# Substitutions in a nanobody against a phosphopantetheine attachment domain

A protein surface rich in carboxylates poses a chemical problem: a binder that covers it must replace the water around those charges while also fitting the nonpolar groups between them. The site considered here, on a phosphopantetheine attachment domain protein from *Corynebacterium*, mixed acidic, small and aromatic residues across helices and a connecting loop.

Target sequence: MADGQDFAAQLRAALGREEHEDKPAATDTYGELARLITQVAGVEEPAREDRLEDVGITSLNLIELTVRAEERFKVRFDEGTAAAFETVGEVADYIDTRTEKQ

Starting nanobody sequence: QVQLVESGGALVQPGGSLRLSCAASGRTSGIKSVRWYRQAPGKEREWVAYIYISPSAPLYEDSVKGRFTISRDDARNTVYLQMNSLKPEDTAVYYCAAKTWVGGGVETYWGQGTQVTVSS

The two are predicted to dock like this:
């Protein structure tokens, strides 16, 4: 413990944040859903306000997104409800209402 | 196939309350959600609150959260939007919409709108 703490390490702590990799961690439902949408549709970082159709979720790949979301979040989607979602944020908020019940 | 009629819009003072109604008729069994939107002059229509039917779940846009409450009366096929602590910024035409799922397709039915004016 002596002088082993070097000044550079203390300076980095004081300056606060040499960027590293730890930015992905939107660990909330939206962040995880956004990653699923990227995997299904190839869009980078869909925003909460984005419409699903505008980020490349079509009726065909909505089925894939739904299956992945059910597995990831341990929820079930009624197919009519899932087909009628409009935005990314809507889906994330809906999932939150389901996961808070259990 | 679904008809929606909004009512309850009025002129109120800031801080006041209103309850809007959206009465549905016709083939209502396919309704999966009922939604409130609003459109202020010169602005695009924006969402306000949704209620999903099964399982029942309300969602709210951030600026109305804690002030507005969406609820339903299934016996009357009616959805309500209770609006408290109204602000001039809430002035808009309020529309309800129903999203239905029948035969593997989504249909959206709209009401004609009801005017809410919050005078400063």
């Amino acid at each position: 413990m002596a002088d082993g703490q070097d000044f550079a390490a203390q300076l980095r702590a004081a300056l606060g944040r040499e960027e590293h990799e730890d930015k992905p961690a939107a660990t909330d439902t939206y962040g995880e859903l956004a990653r699923l949408i990227t995997q299904v549709a190839g869009v980078e970082e869909p925003a909460r306000e984005d419409r699903l159709e505008d980020v490349g979720i079509t009726s065909l790949n909505l089925i894939e997104l739904t299956v992945r979301a059910e597995e990831r979040f341990k929820v079930r989607f009624d197919e009519g409800t899932a087909a009628a979602f409009e935005t990314v944020g809507e889906v994330a908020d809906y999932i939150d209402t389901r996961t808070e019940k259990q | 196939q679904v008809q929606l009629v909004e009512s309850g819009g009025a002129l109120v003072q800031p801080g006041g309350s209103l309850r809007l109604s959206c009465a549905a008729s016709g083939r209502t069994s396919g309704i999966k959600s009922v939604r409130w939107y609003r459109q202020a002059p010169g602005k695009e229509r924006e969402w306000v609150a949704y209620i999903y039917i099964s399982p029942s779940a309300p969602l709210y846009e951030d600026s109305v959260k804690g002030r507005f409450t969406i609820s339903r009366d299934d016996a009357r096929n009616t959805v309500y939007l209770q609006m408290n602590s109204l602000k001039p910024e809430d002035t808009a035409v309020y529309y309800c919409a129903a999203k239905t799922w029948v035969g593997g397709g989504v249909e959206t039915y709209w009401g004609q709108g009801t005017q809410v004016t919050v005078s400063s």

All structures and effects of substitution came from computation, and none was measured by experiment. Each step was made from, and compared with, the running best.

## Step 1: A57V

The first substitution replaced A57, in the binder's CDR2, which only grazed target T97. In predicted binding, the A57V variant was greatly improved, and it became the running best. Valine packed against target Y94, T97 and R98, although binder Y50 lost its hydrogen bond to target E86. The added methyl groups probably filled space that alanine had left empty.

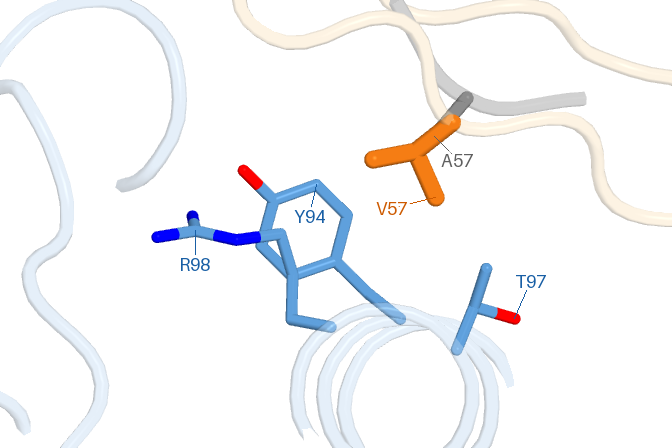
A57V beside target Y94, T97 and R98, with the old side chain gray, the new one orange and target residues blue. These views use one predicted model apiece and draw its polar contacts as dashes; only those that persist from model to model count as bonds in the text.

## Step 2: Y50R

Binder Y50, in CDR2, lay against target E90. The predicted outcome of Y50R was a large loss of binding. The variant could not be placed reliably on the target, so no contacts were available to explain the loss.

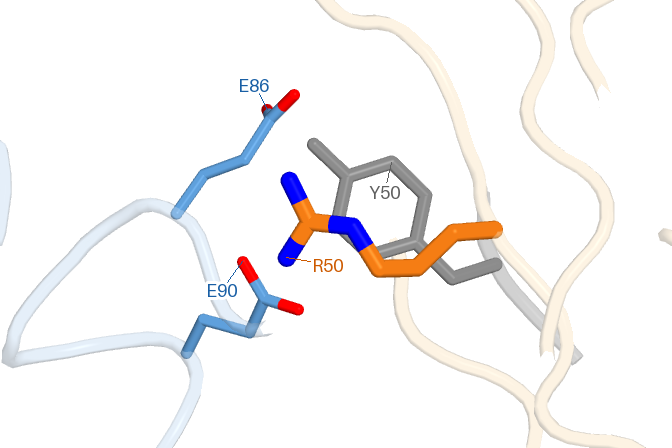
Y50R with target E86 and E90.

## Step 3: K32Y

In CDR1, binder K32 formed a salt bridge with target D78 and rested on G80. Under K32Y, the modelled interface became much weaker. No dependable binding geometry emerged; the rigid ring may have been too bulky for this position.

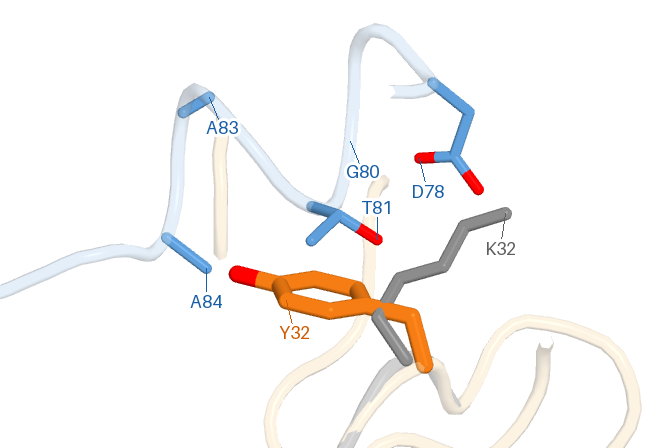
K32Y laid onto the earlier pose, near target D78, G80 and A84.

## Step 4: P55L

Binder P55, in CDR2, contacted target R98. With P55L, the nanobody was predicted to bind far more loosely. Leucine reached target Y94, T97 and R98, but binder V57 lost contact with Y94 and R98, and binder Y52 with target T81. Leucine apparently competed for a surface that V57 already covered.

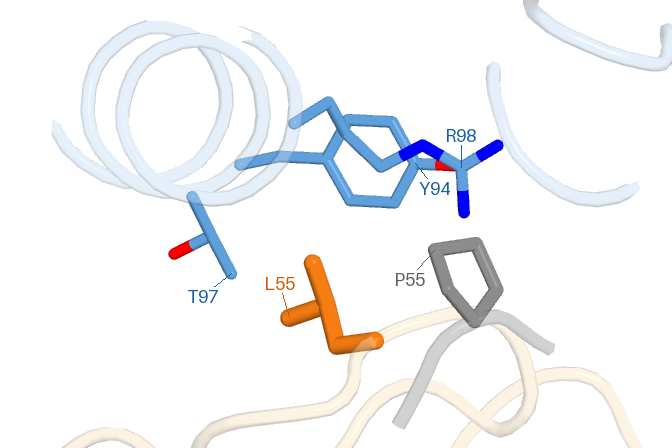
P55L with target Y94, T97 and R98, the old binder laid onto the new pose.

## Step 5: K32V

Binder K32, still paired with target D78 and touching G80, was next changed to valine. Computed binding improved, and K32V was carried forward. Valine kept the G80 contact without the salt bridge, while binder V106 lost its packing against target A84. An exposed salt bridge often barely repays the cost of immobilizing a lysine, which may explain why a compact side chain did better.

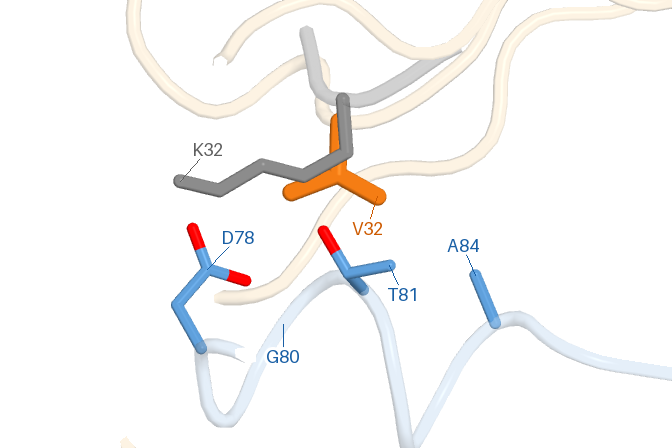
K32V with target D78, G80, T81 and A84.

## Step 6: P58I and K99R

Binder P58, in CDR2, only brushed target T97, whereas K99, in CDR3, lay against target A84 and formed a salt bridge with E86. The outcome of P58I with K99R was a large predicted loss of binding. The model gave no reliable arrangement of the complex. Either an altered loop shape or the broader arginine head could have been responsible.

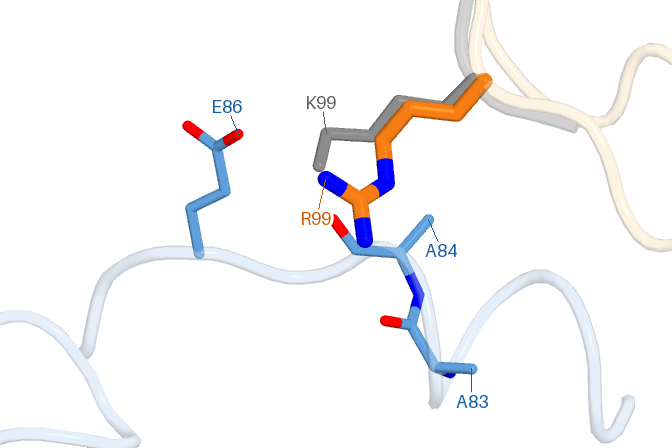
K99R laid onto the earlier pose, with target A83, A84 and E86.

## Step 7: R35H

Binder R35, in CDR1, formed salt bridges with target E86 and E90 and a hydrogen bond to the A84 backbone. Under R35H, the interface was predicted to become much weaker. Histidine scarcely reached E90, and binder K99 took over the backbone bond. Being shorter and mostly uncharged, histidine presumably could not compensate the two carboxylates.

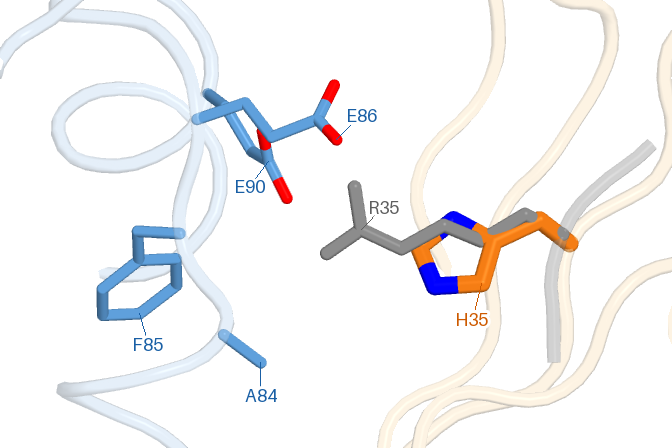
R35H with target A84, F85, E86 and E90.

## Step 8: S33K

Binder S33, also in CDR1, made only marginal contact with target A84. Once S33K was introduced, the modelled nanobody bound far more loosely. Lysine formed salt bridges with target E86 and E90 and bonded to the A84 backbone, but binder R35 lost its links to A84 and E90. The new charge seemed mainly to displace a better placed one.

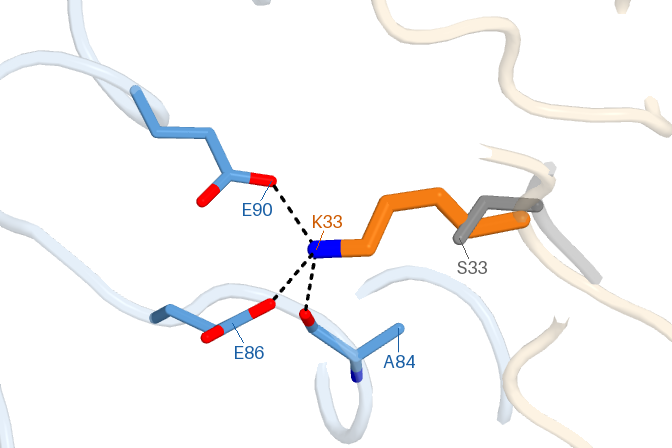
S33K with target A84, E86 and E90.

## Step 9: V32I and Y52W

Binder V32 touched target G80, while Y52, in CDR2, packed against target T81, F85 and Y94 and hydrogen-bonded to E90. Predicted binding was impaired in the variant carrying V32I and Y52W. Both larger side chains reached target A84, and tryptophan touched E90 without the hydrogen bond. Crowding or the missing bond may have mattered, but the two effects were not separated.

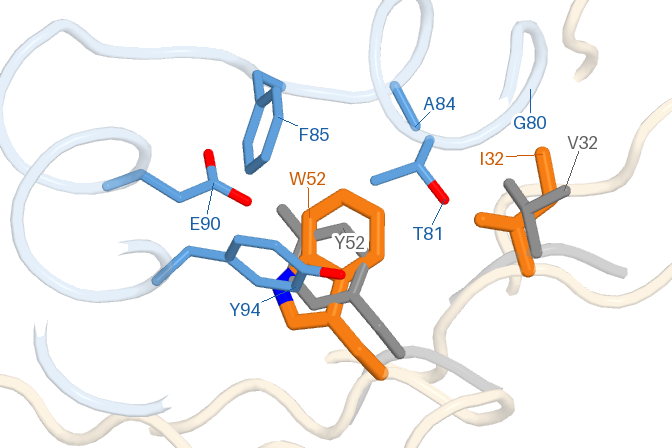
V32I and Y52W with target G80, T81, A84, F85, E90 and Y94.

## Step 10: W101S

Binder W101, in CDR3, covered target E79, G80 and A83. The computed outcome of W101S was a loss of binding. Serine retained only a glancing contact with G80. Glycine and alanine leave a helix face relatively flat, and the broad indole probably covered it as serine could not.

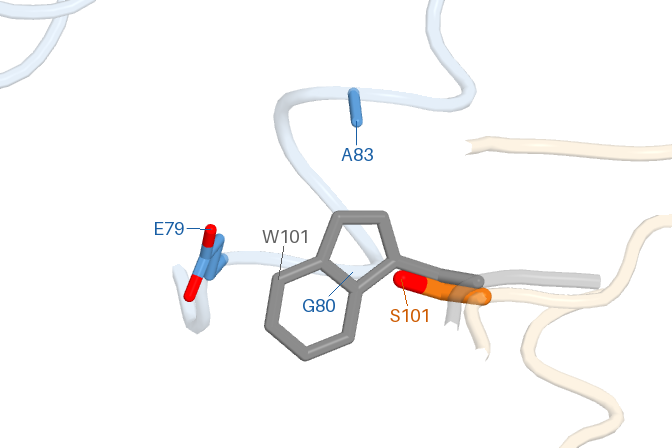
W101S with target E79, G80 and A83.

## Step 11: V32L

Leucine was substituted for binder V32, which sat against target G80. Under V32L, the predicted interface became weaker. Leucine touched target A84 as well as G80, yet, like lysine and tyrosine, ranked below valine. This pattern suggested that the position had limited room.

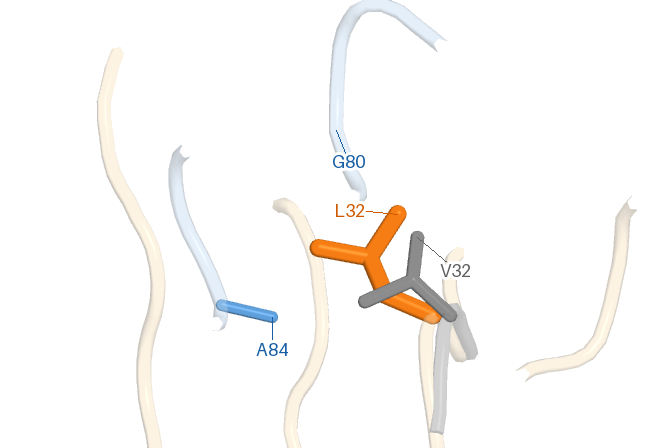
V32L with target G80 and A84.

## Step 12: L59F and W101Y

Binder L59, in CDR2, rested on target D93 and Y94, and binder W101 on target E79, G80 and A83. With L59F and W101Y together, the nanobody was expected to bind far more loosely. Both positions kept their partners, and tyrosine added a hydrogen bond to E79, but binder V57 lost contact with target Y94 and R98. Disturbed packing around V57 was a plausible cause, though neither substitution was tested alone.

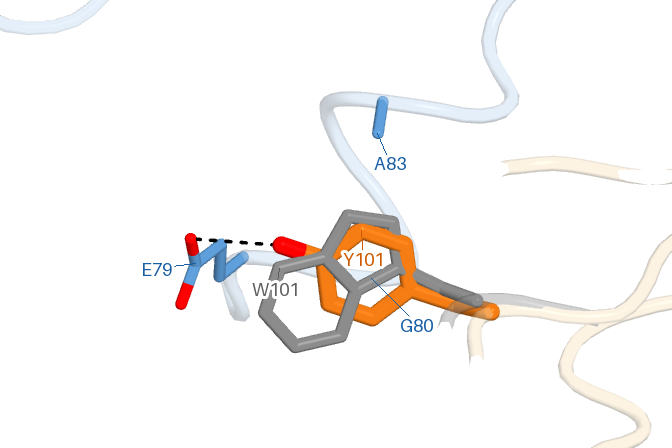
W101Y with target E79, G80 and A83.

## Step 13: V106Y

Binder V106, in CDR3, packed against target A83. In modelled binding, the V106Y variant was severely impaired. Tyrosine only skimmed target A83 and A84, suggesting that its ring could not settle where valine had fitted.

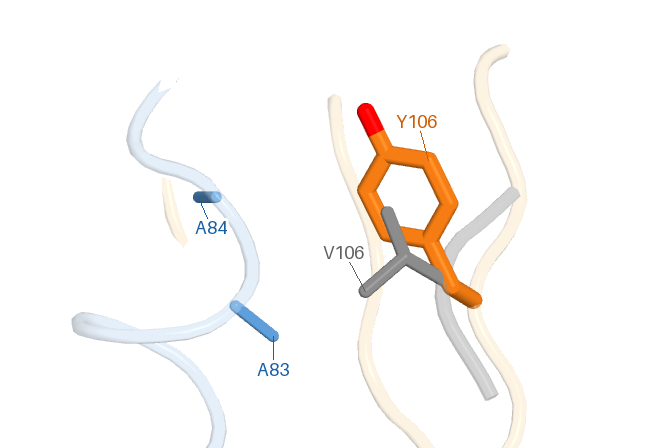
V106Y with target A83 and A84.

## Step 14: S33V and P55Q

Binder S33 lay just within reach of target A84, and binder P55 touched target R98. The outcome of S33V with P55Q was a predicted gain in binding, and both entered the running best. Their own contacts were unchanged, but binder S54 gained a hydrogen bond to target D78, and binder R35 gained packing against target E86. Binder K99 bonded to the target's A84 backbone and kept its E86 salt bridge, although it no longer packed there. The benefit may therefore have come from repositioned neighbours, and it could not be assigned to either substitution.

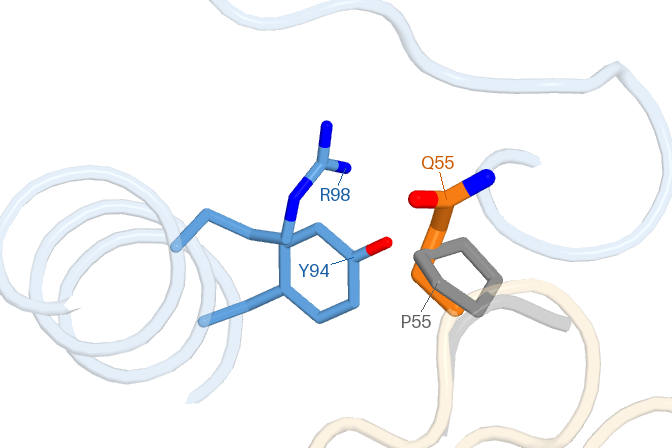
P55Q with target Y94 and R98.

## Step 15: Y50K

Binder Y50, still lying against target E90, was changed to lysine. Under Y50K, the computed interface became weaker. Lysine formed a salt bridge with E90, but other contacts shifted: packing around target A84 increased, while binder Y52 left target T81, binder V106 left target A83, and binder K99 lost its backbone bond. Since arginine had also fared poorly here, another cation may have been unfavorable where binder R35 already engaged E90.

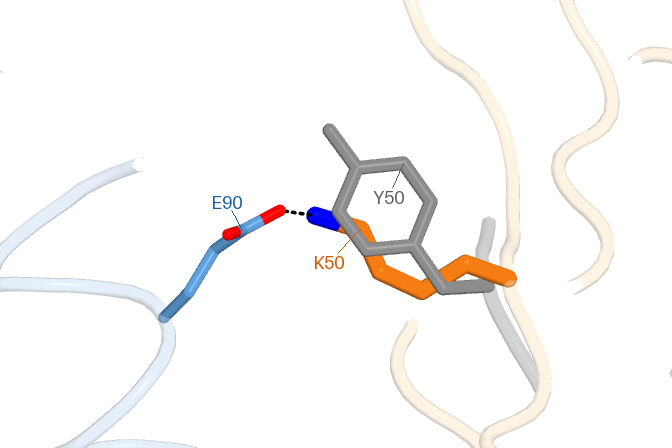
Y50K with target E90.

## Step 16: Y52D

Binder Y52 lay across target T81, F85 and Y94 and hydrogen-bonded to E90. With Y52D in place, the nanobody was predicted to bind far more loosely. No trustworthy placement was obtained. Aspartate probably both removed the aromatic packing and brought a repelling charge near E90.

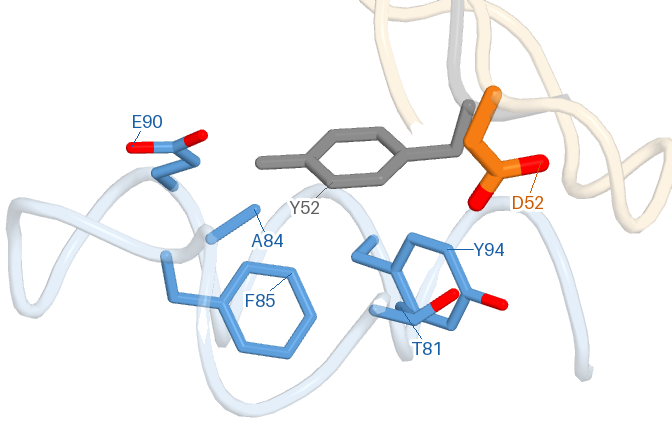
Y52D laid onto the earlier pose, with target T81, F85, E90 and Y94.

## The design carrying K32V, S33V, P55Q and A57V

The best design overall was that of step 14, whose interface was modelled with confidence and ranked far above the start in predicted binding.

Final nanobody sequence: QVQLVESGGALVQPGGSLRLSCAASGRTSGIVVVRWYRQAPGKEREWVAYIYISQSVPLYEDSVKGRFTISRDDARNTVYLQMNSLKPEDTAVYYCAAKTWVGGGVETYWGQGTQVTVSS

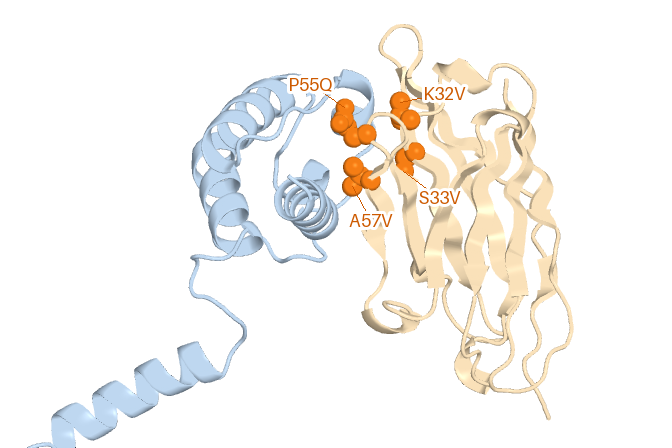
The final complex, with the target pale blue, the binder pale orange and side chains that differ from the start as orange spheres.

## What the target wanted from a binder

The predictions favored a charged centre surrounded by closely fitted packing. Binder R35 and K99 met the target's E86, E90 and A84 backbone. Aromatic side chains were favored at binder Y50, Y52 and W101, with Y52 supplying both a ring and a hydrogen bond. Compact valines suited binder positions 32, 57 and 106, against target G80, the Y94–R98 helix face and A83, respectively. Binder V33 and Q55 were supported only as a pair.

The predictions disfavored extra cations at binder positions 33 and 50, an acid at 52, shorter side chains at 35 and 101, bulk at 32 and 106, and changes that drew V57 away from the target helix. New contacts, even salt bridges, tended to bring no predicted benefit when they displaced well-fitted ones.